# Designing a minibinder for an Achromobacter thioesterase domain-containing protein

Our target was a thioesterase domain-containing protein from Achromobacter.

Target sequence: MHAHPASLSHERPAPAYRHVGLCLEDLARGRCQASARIVPALLHHRGAVQGGIVAMVADATAGYAALTLIDGGAGQEGDDMATLEFKTSFLLPASGDTLRCVAQVVSNSKSIAFFDAQVYVVERGETRLCAQASLTFKRLRPRR

Starting binder sequence: MSLREFLKKYDVLRLRRDPDSKPSPDPDNPVPLRYLFIRRDPDRPSGRSEGEATLIDVVVVRVD

This is the structural model for those sequences.
């Protein structure tokens, strides 16, 4: 598979997600790192990223990591992973230049996977933990 | 194709953004990103479920 100019356009942007701009950085089995630049559209009136957006970053990052736990499914009709629930604890205001999230599997079973995620804010080279999440994913299996 | 759909369709095992392919600083003018990835070999017999299958492609995708 090769990149070329025609593949450089947006494929299917969700309107609500245009403002987040989450960028996948690194992916391995049960682990994902992602980042997002902090832009004014993400901020609430006091200059920190809205908590719902921070939580969405954690959920999306862990969701990518959860996909790596699916063995042997090719194509769109294979198994999937869906967030069943998650909790996000906000530790510090998310003020800075970049959000960075790391998600890692804690436990993986046949039907349920548990993840932890940490959201950091990066400002001028300094990194601070601003949120921590615990997530549960349910394995969805095709019925046929 | 979204990045999520790409990861599923190609059974991606490992993926890393090319460090020279950076996100746009302007949210109104996003740019494509380049990734290097490894996927499970679709022609490989059943056996290794997580071993690295060496296939390196340059893929330009937009992260939503």
């Amino acid at each position: 598979m090769h990149a070329h100019p025609a593949s450089l356009s947006h494929e299917r942007p969700a309107p609500a997600y245009r403002h987040v701009g989450l960028c996948l950085e690194d992916l391995a089995r049960g682990r994902c790192q992602a980042s997002a630049r902090i832009v004014p559209a993400l901020l609430h009136h006091r200059g920190a990223v809205q908590g719902g957006i921070v939580a969405m970053v954690a959920d999306a990052t862990a969701g990518y990591a959860a996909l790596t736990l699916i063995d042997g499914g090719a194509g769109q009709e294979g198994d999937d992973m869906a967030t069943l629930e998650f909790k996000t604890s906000f530790l510090l205001p998310a003020s800075g230049d970049t959000l960075r999230c790391v998600a890692q599997v804690v436990s993986n079973s046949k039907s349920i996977a548990f993840f932890d995620a940490q959201v950091y804010v990066v400002e001028r080279g300094e990194t601070r933990l601003c949120a921590q999440a615990s997530l549960t994913f349910k394995r969805l299996r095709p019925r046929r | 194709m979204s990045l999520r759909e790409f990861l599923k369709k190609y059974d991606v095992l490992r993926l890393r953004r090319d460090p020279d392919s950076k996100p746009s600083p302007d949210p109104d003018n996003p740019v494509p990103l380049r990734y290097l990835f490894i996927r499970r070999d679709p022609d490989r017999p059943s056996g290794r479920s997580e071993g690295e299958a060496t296939l390196i492609d340059v893929v330009v995708v937009r992260v939503d």

All the structures and binding effects we will go through were computed, so measurements at the bench could tell a different story.

## 1. Tyr35 to Met

We begin in the binder's second strand, where changing Tyr35 to Met made computed binding go down. The tyrosine had rested against target Leu24 and hydrogen bonded to that residue's backbone. With methionine, the binder could not be placed reliably on the target. Methionine is hydrophobic but has neither a ring nor a hydroxyl, and either loss may have mattered. The starting design remained the template, meaning the best design so far and the basis for the next change.

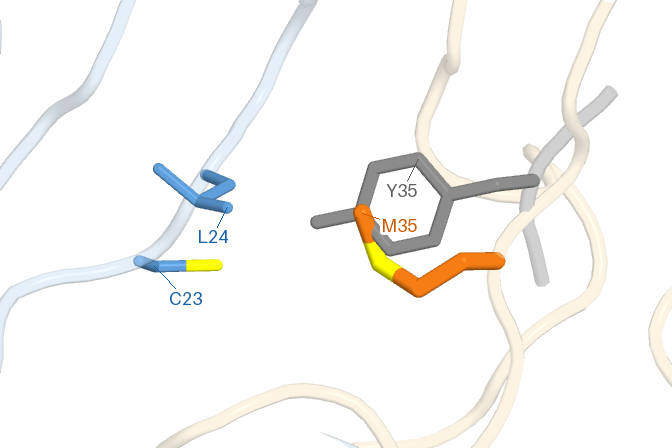
Tyr35 to Met, with the old side chain in gray, the new one in orange, and target Cys23 and Leu24 in blue. Each close-up shows one of several predicted models, with close polar atoms joined by dashes; a bond that most other predictions lack is treated as absent in the text.

## 2. Leu7 to Pro

In the binder's helix, Leu7 to Pro ranked far worse than the template. The leucine had nestled against target Leu27 and Tyr64, and the variant had no dependable binding position. Proline lacks the amide hydrogen that a helix uses for its backbone bonds, so it probably distorted the helix as well as removing a hydrophobic contact.

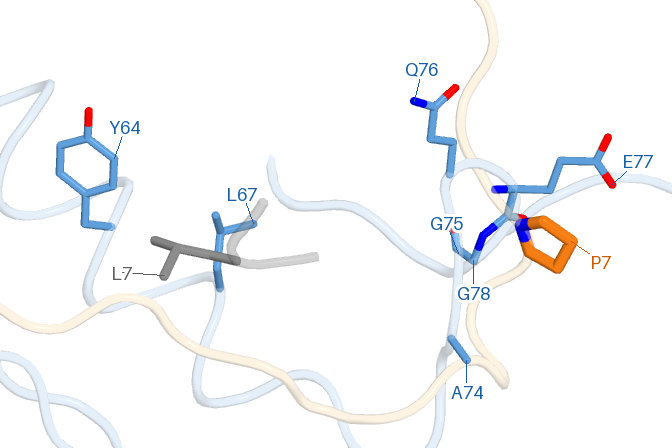
Leu7 to Pro, overlaid on the earlier pose, with target residues including Tyr64 and Leu67.

## 3. Lys9 to Glu

Further along the helix, Lys9 to Glu left computed binding about the same. The lysine had made no lasting contact with the target, and the glutamate only grazed target Gly75. Even a charge reversal can pass unnoticed when the side chain has no close partner. The template kept its lysine.

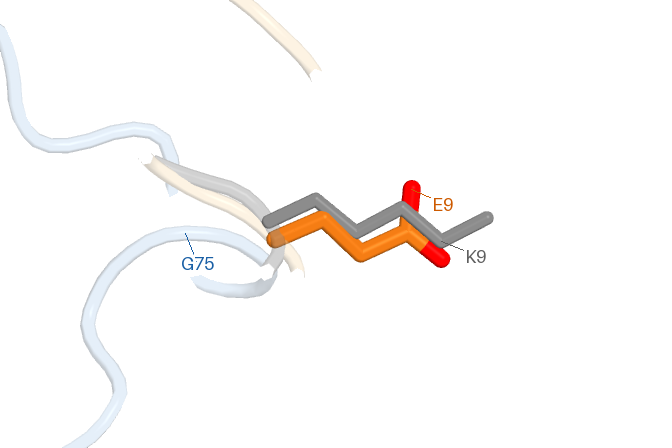
Lys9 to Glu, shown with target Gly75.

## 4. Leu7 to Arg

Changing the binder's Leu7 to Arg was predicted to weaken binding. Where leucine had lain against target Leu27 and Tyr64, arginine left the binder's placement uncertain. Now, arginine is comfortable in a helix, so backbone distortion is an unlikely explanation this time. The simplest reading of both trials at this position is that the patch suited leucine's nonpolar side chain, with proline paying an extra structural penalty.

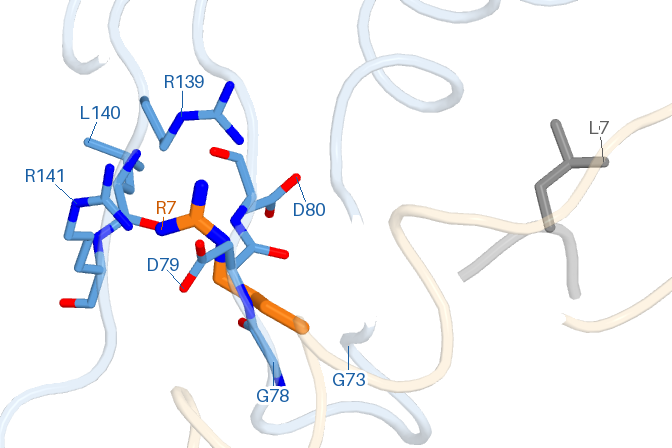
Leu7 to Arg, overlaid on the earlier pose, with target residues including Asp79, Asp80, Arg139 and Arg141.

## 5. Ile38 to Thr

Back in the second strand, Ile38 to Thr ranked better. Neither residue had a steady contact with the target, but the binder shifted, and its Arg16 came to rest against target Asp26. Threonine keeps the branched shape that suits a strand while being more polar. The benefit was presumably indirect, though the contacts don't show how it arose. This variant became the template.

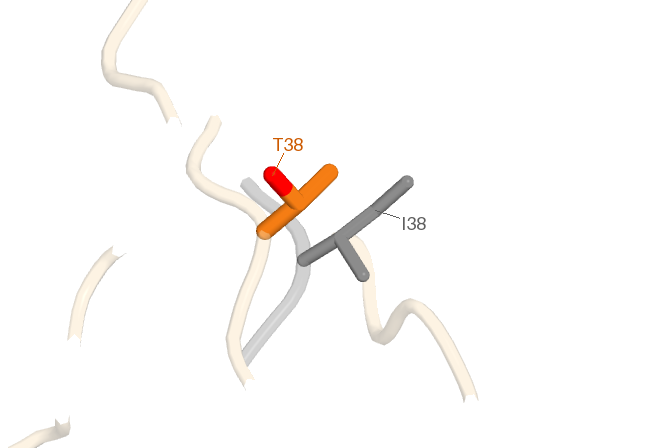
Ile38 to Thr, with the old binder overlaid on the new pose and no target residue near enough to draw.

## 6. Leu36 to Arg

With Leu36 to Arg, in the same strand, the modelled interface improved. Again, the position had no persistent target contact before or after. The binder settled differently, bringing its Leu3 against target Leu67. That extra hydrophobic packing may have helped, although we can't say why the arginine brought it about. The template now carried both Arg36 and Thr38.

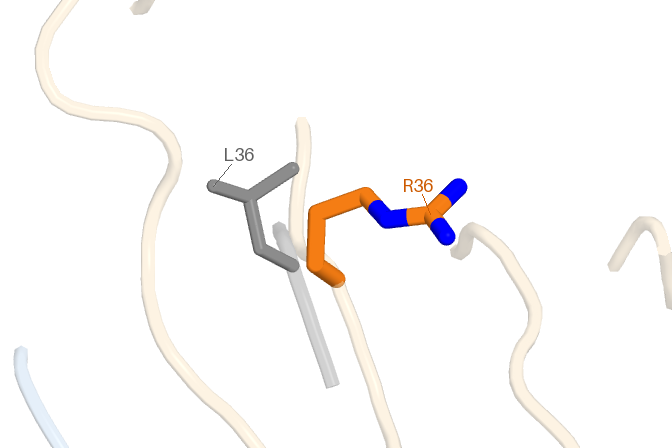
Leu36 to Arg, with no target residue within drawing distance.

## 7. Leu13 to Glu

Let's turn to the first strand, where Leu13 to Glu was strongly disfavored by the calculation. The leucine had only brushed target Leu27, Ala28 and Arg29, yet with glutamate no trustworthy pose emerged. Such light contacts hardly explain so large an effect. Perhaps the leucine supported the binder's own fold, or perhaps a charge was costly so close to the interface.

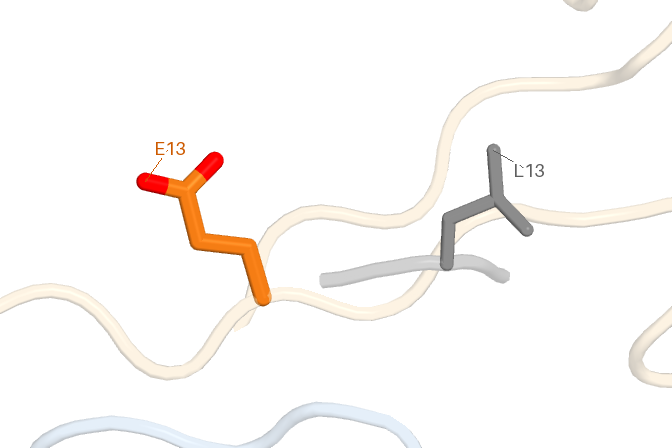
Leu13 to Glu, overlaid on the earlier pose, with no target residue close enough to show.

## 8. Tyr35 to Leu

Computed binding fell sharply when the binder's Tyr35 was changed to Leu. The template's tyrosine both packed against target Leu24 and bonded to its backbone, whereas the leucine variant could not be positioned with confidence. You might expect one leucine to sit happily against another. Together with the methionine result, however, this suggested that hydrophobicity alone was not enough here.

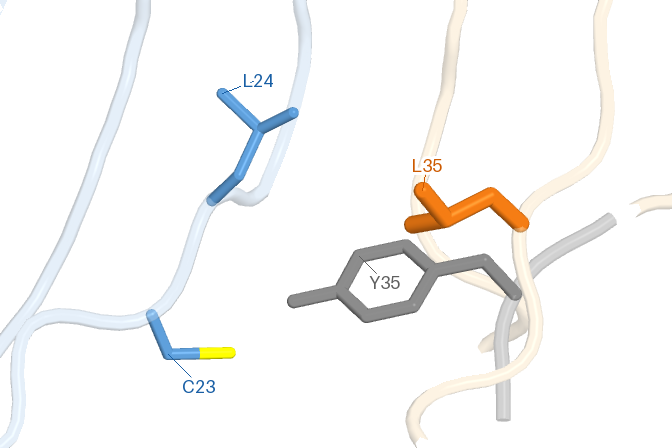
Tyr35 to Leu, beside target Cys23 and Leu24.

## 9. Arg4 to Phe

Near the start of the helix, Arg4 to Phe made the modelled interface deteriorate. Consider how much the arginine had been doing. It lay against target Leu67, Ile70 and Asp79, formed a salt bridge with Asp71, and hydrogen bonded to the backbones of Gln76 and Asp79. Phenylalanine kept only the Ile70 contact.

The binder also moved, and its Leu3 lost target Leu67. Binder Lys8 reached target Gly72 and binder Arg16 formed a salt bridge with target Asp26, but apparently these did not compensate. This acidic region seemed to prefer a positively charged hydrogen bond donor, and Arg4 stayed.

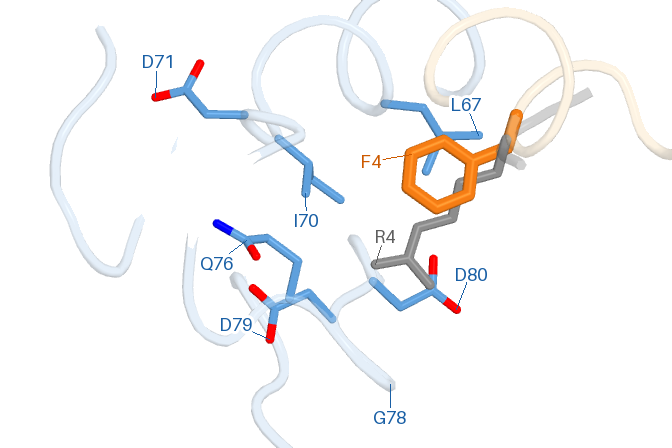
Arg4 to Phe, among target residues including Leu67, Ile70, Asp71, Gln76 and Asp79.

## 10. Leu15 to Tyr

Leu15 to Tyr, in the first strand, ranked worse. The leucine had packed against target Leu27 and shared a backbone hydrogen bond with it. Tyrosine kept both interactions, added packing with target His10 and Leu24, and hydrogen bonded to His10. As the pose shifted, binder Met1 made a backbone bond with target Glu11, while binder Leu3 and Tyr10 met target His10 and Leu8, respectively.

So the contacts alone don't explain the result. The larger ring may have pushed the binder into a less favorable arrangement, a reminder that more contacts need not mean a better design.

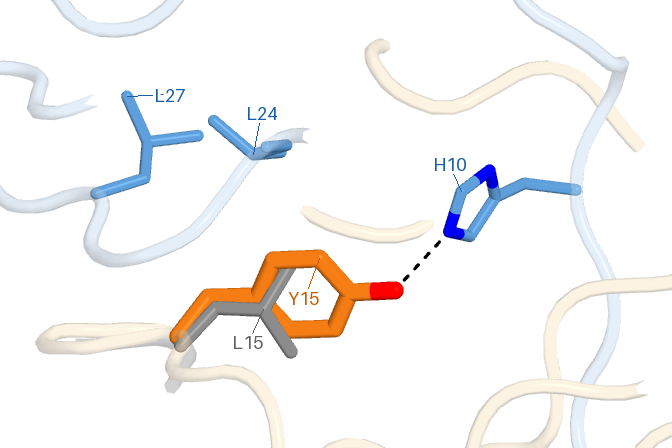
Leu15 to Tyr, with the old binder overlaid on the new pose, near target His10, Leu24 and Leu27.

## 11. Leu13 to Lys

The binder's Leu13 to Lys change was predicted to weaken binding greatly. Leucine's glancing contacts with target Leu27, Ala28 and Arg29 gave way to an uncertain placement of the whole binder. Notice that both charges had now fared very poorly here. Repulsion from target Arg29 could not account for both, so losing the hydrophobic side chain was the likelier common cause.

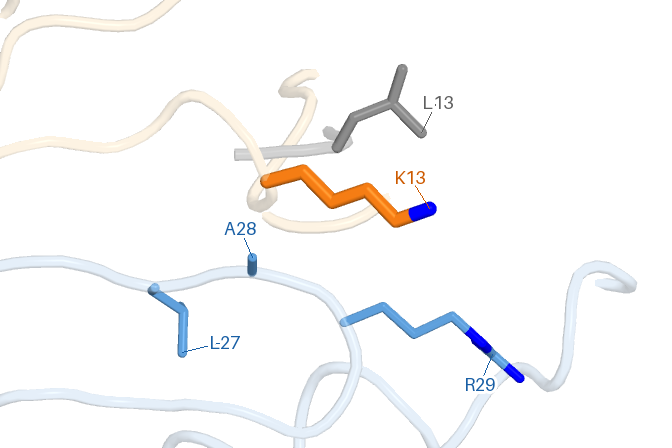
Leu13 to Lys, overlaid on the earlier pose, with target Leu27, Ala28 and Arg29.

## 12. Thr54 to Val

In the third strand, Thr54 to Val made computed binding go up. Neither side chain engaged the target steadily, but binder Val58, in a nearby loop, gained packing against target Tyr64. Valine has a methyl where threonine has a hydroxyl and is well suited to strands, so it may have steadied this part of the binder. Val54 joined Arg36 and Thr38 in the template.

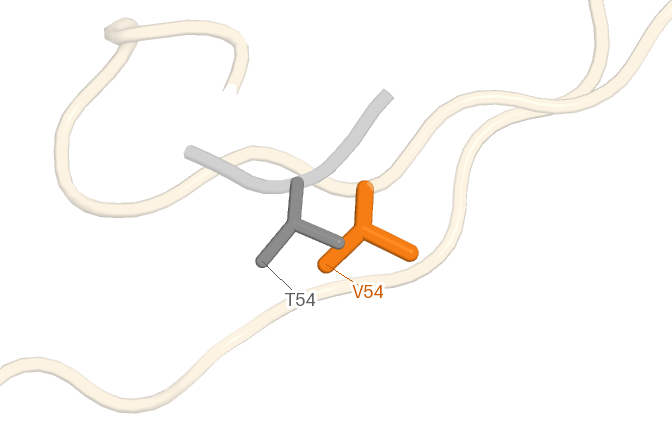
Thr54 to Val, with no target residue near enough to appear.

## 13. Leu55 to Ile

Next door, Leu55 to Ile ranked far worse. Neither isomer held a contact with the target, yet the binder moved. Its Leu3 traded target Leu67 for Leu24. Its Arg4 gave up the salt bridge to target Asp71 and the bond to the Asp79 backbone, pairing instead with Asp80 and the Met81 backbone, as it had in the starting design. Moving a branch closer to the backbone may have altered the binder's internal packing enough to reposition the helix.

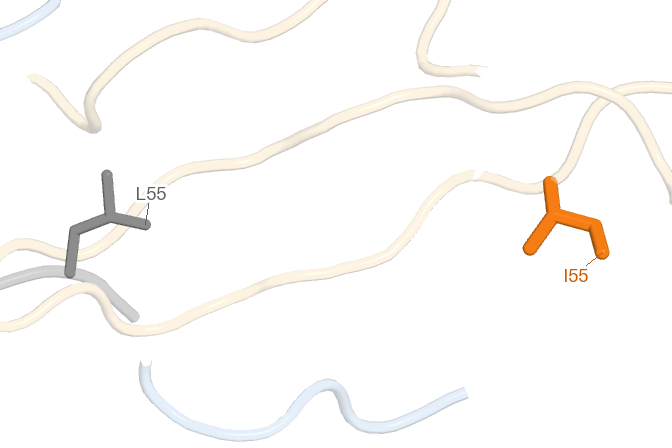
Leu55 to Ile, with the old binder overlaid on the new pose and no target residue in drawing range.

## 14. Tyr35 to Phe

With the binder's Tyr35 changed to Phe, the modelled interface deteriorated badly. The ring still lay against target Leu24, but the hydrogen bond to its backbone was gone. In the shifted pose, binder Leu3 and Leu7 lost target Leu67 and Leu27, respectively, while binder Met1, Tyr10 and Pro27 picked up target Ser7, His4 and Arg18. Because only the hydroxyl was removed, this was good evidence that its hydrogen bond helped hold the binder in register.

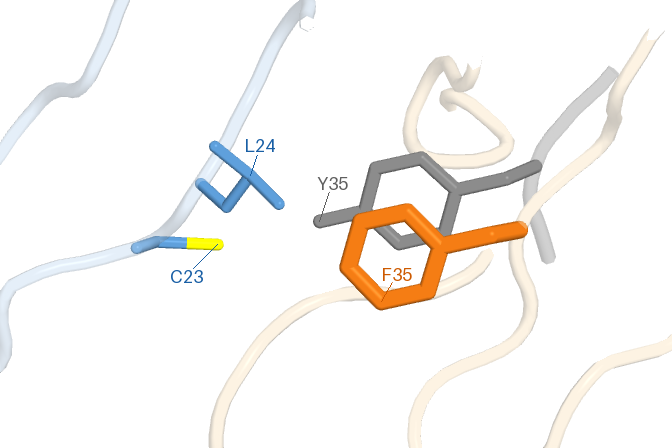
Tyr35 to Phe, next to target Cys23 and Leu24.

## 15. Tyr35 to Pro

At the same position, Tyr35 to Pro was heavily disfavored by the calculation. No reliable complex was predicted. Proline cannot reproduce tyrosine's hydrogen bond to the target Leu24 backbone, a lack it shares with methionine, leucine and phenylalanine. Its constrained backbone may also have disrupted the second strand. The template kept Tyr35.

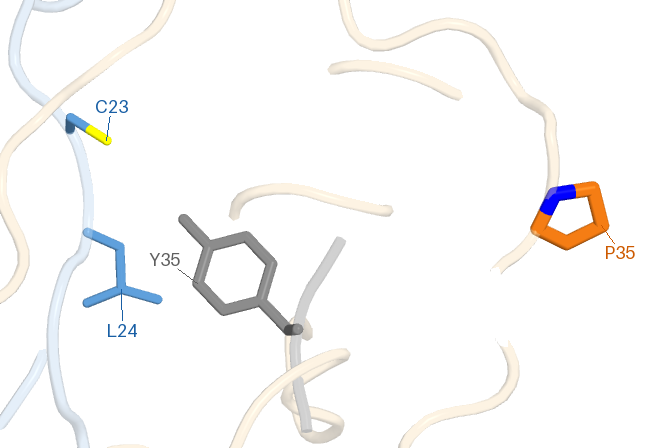
Tyr35 to Pro, overlaid on the earlier pose, with target Cys23 and Leu24.

## 16. Val58 to Gly

The loop change Val58 to Gly ranked about level with the template. Valine had leaned on target Tyr64, whereas glycine merely skimmed target Pro13. Elsewhere, binder Lys8 gained a salt bridge with target Glu77, and binder Pro27 met target Arg18. Either these gains offset the loss, or the Tyr64 contact was worth little, so we should be cautious about crediting it for trial 12. The change was not carried forward.

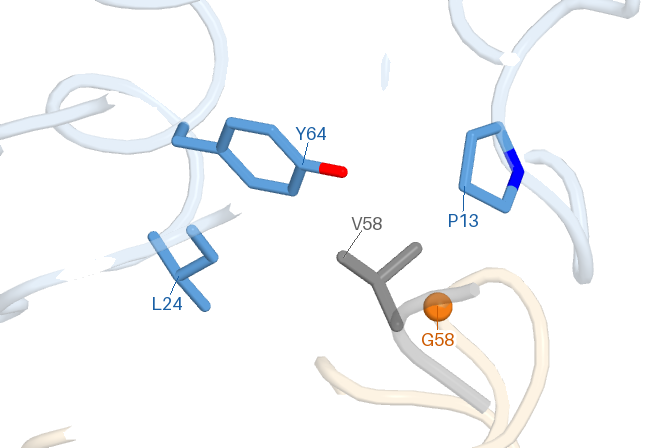
Val58 to Gly, with target Pro13, Leu24 and Tyr64.

## 17. Glu5 to Arg

In the helix, Glu5 to Arg made essentially no difference to computed binding. Neither residue had a stable partner on the target. As with binder Lys9, the side chain probably faced solvent, where either charge was acceptable. The template stayed as it was.

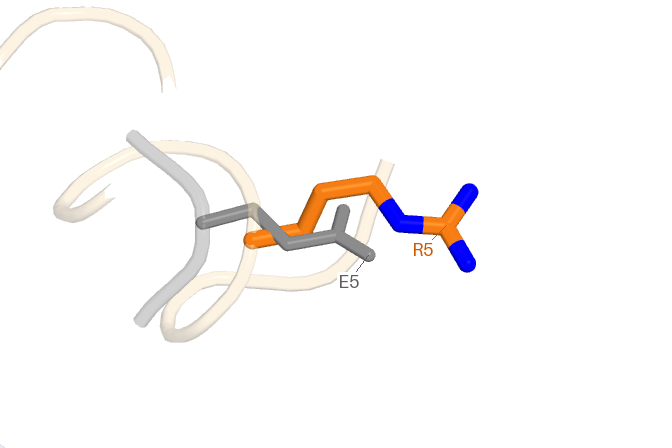
Glu5 to Arg, with no target residue close enough to include.

## The final design and what this target wants

The best design was the one from trial 12, which combined Leu36 to Arg, Ile38 to Thr and Thr54 to Val. It ranked far better than the start, and its interface was predicted with confidence.

Final binder sequence: MSLREFLKKYDVLRLRRDPDSKPSPDPDNPVPLRYRFTRRDPDRPSGRSEGEAVLIDVVVVRVD

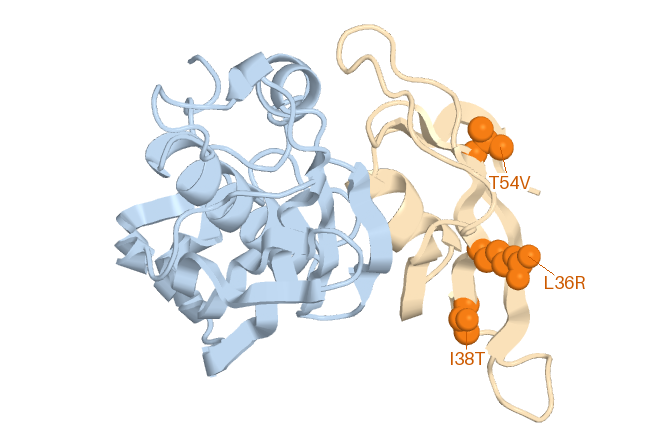
The final complex, with the target in pale blue, the binder in pale orange, and the changed side chains Arg36, Thr38 and Val54 as orange spheres.

So what did the predictions favor? First, a binder strand paired with the target's strand, with binder Leu15 and Arg17 making backbone bonds to target Leu27 and Glu25. Arginines matched the acidic side chains there, Arg14 forming a salt bridge with target Asp26 and Arg17 with Glu25, although neither arginine was varied. Beside this pairing, binder position 35 called for tyrosine, whose hydroxyl reached the target Leu24 backbone.

Second, they favored a helix offering both hydrophobic and charged groups. Binder Leu3, also never varied, covered target Leu27, Tyr64 and Leu67, and binder Leu7 added to the packing on Leu27. Position 4 suited an arginine that could reach target Asp71 and the Asp79 backbone.

The predictions argued against replacing the binder's Tyr35, and against proline or arginine at 7, either charge at 13, phenylalanine at 4 and tyrosine at 15. Positions 5, 9 and 58 tolerated the changes tried. Finally, look beyond the contact surface. All the retained changes lay at positions without steady target contacts, and so did the very costly Leu55 to Ile, which suggests that the supporting strands mattered through how they presented the interface.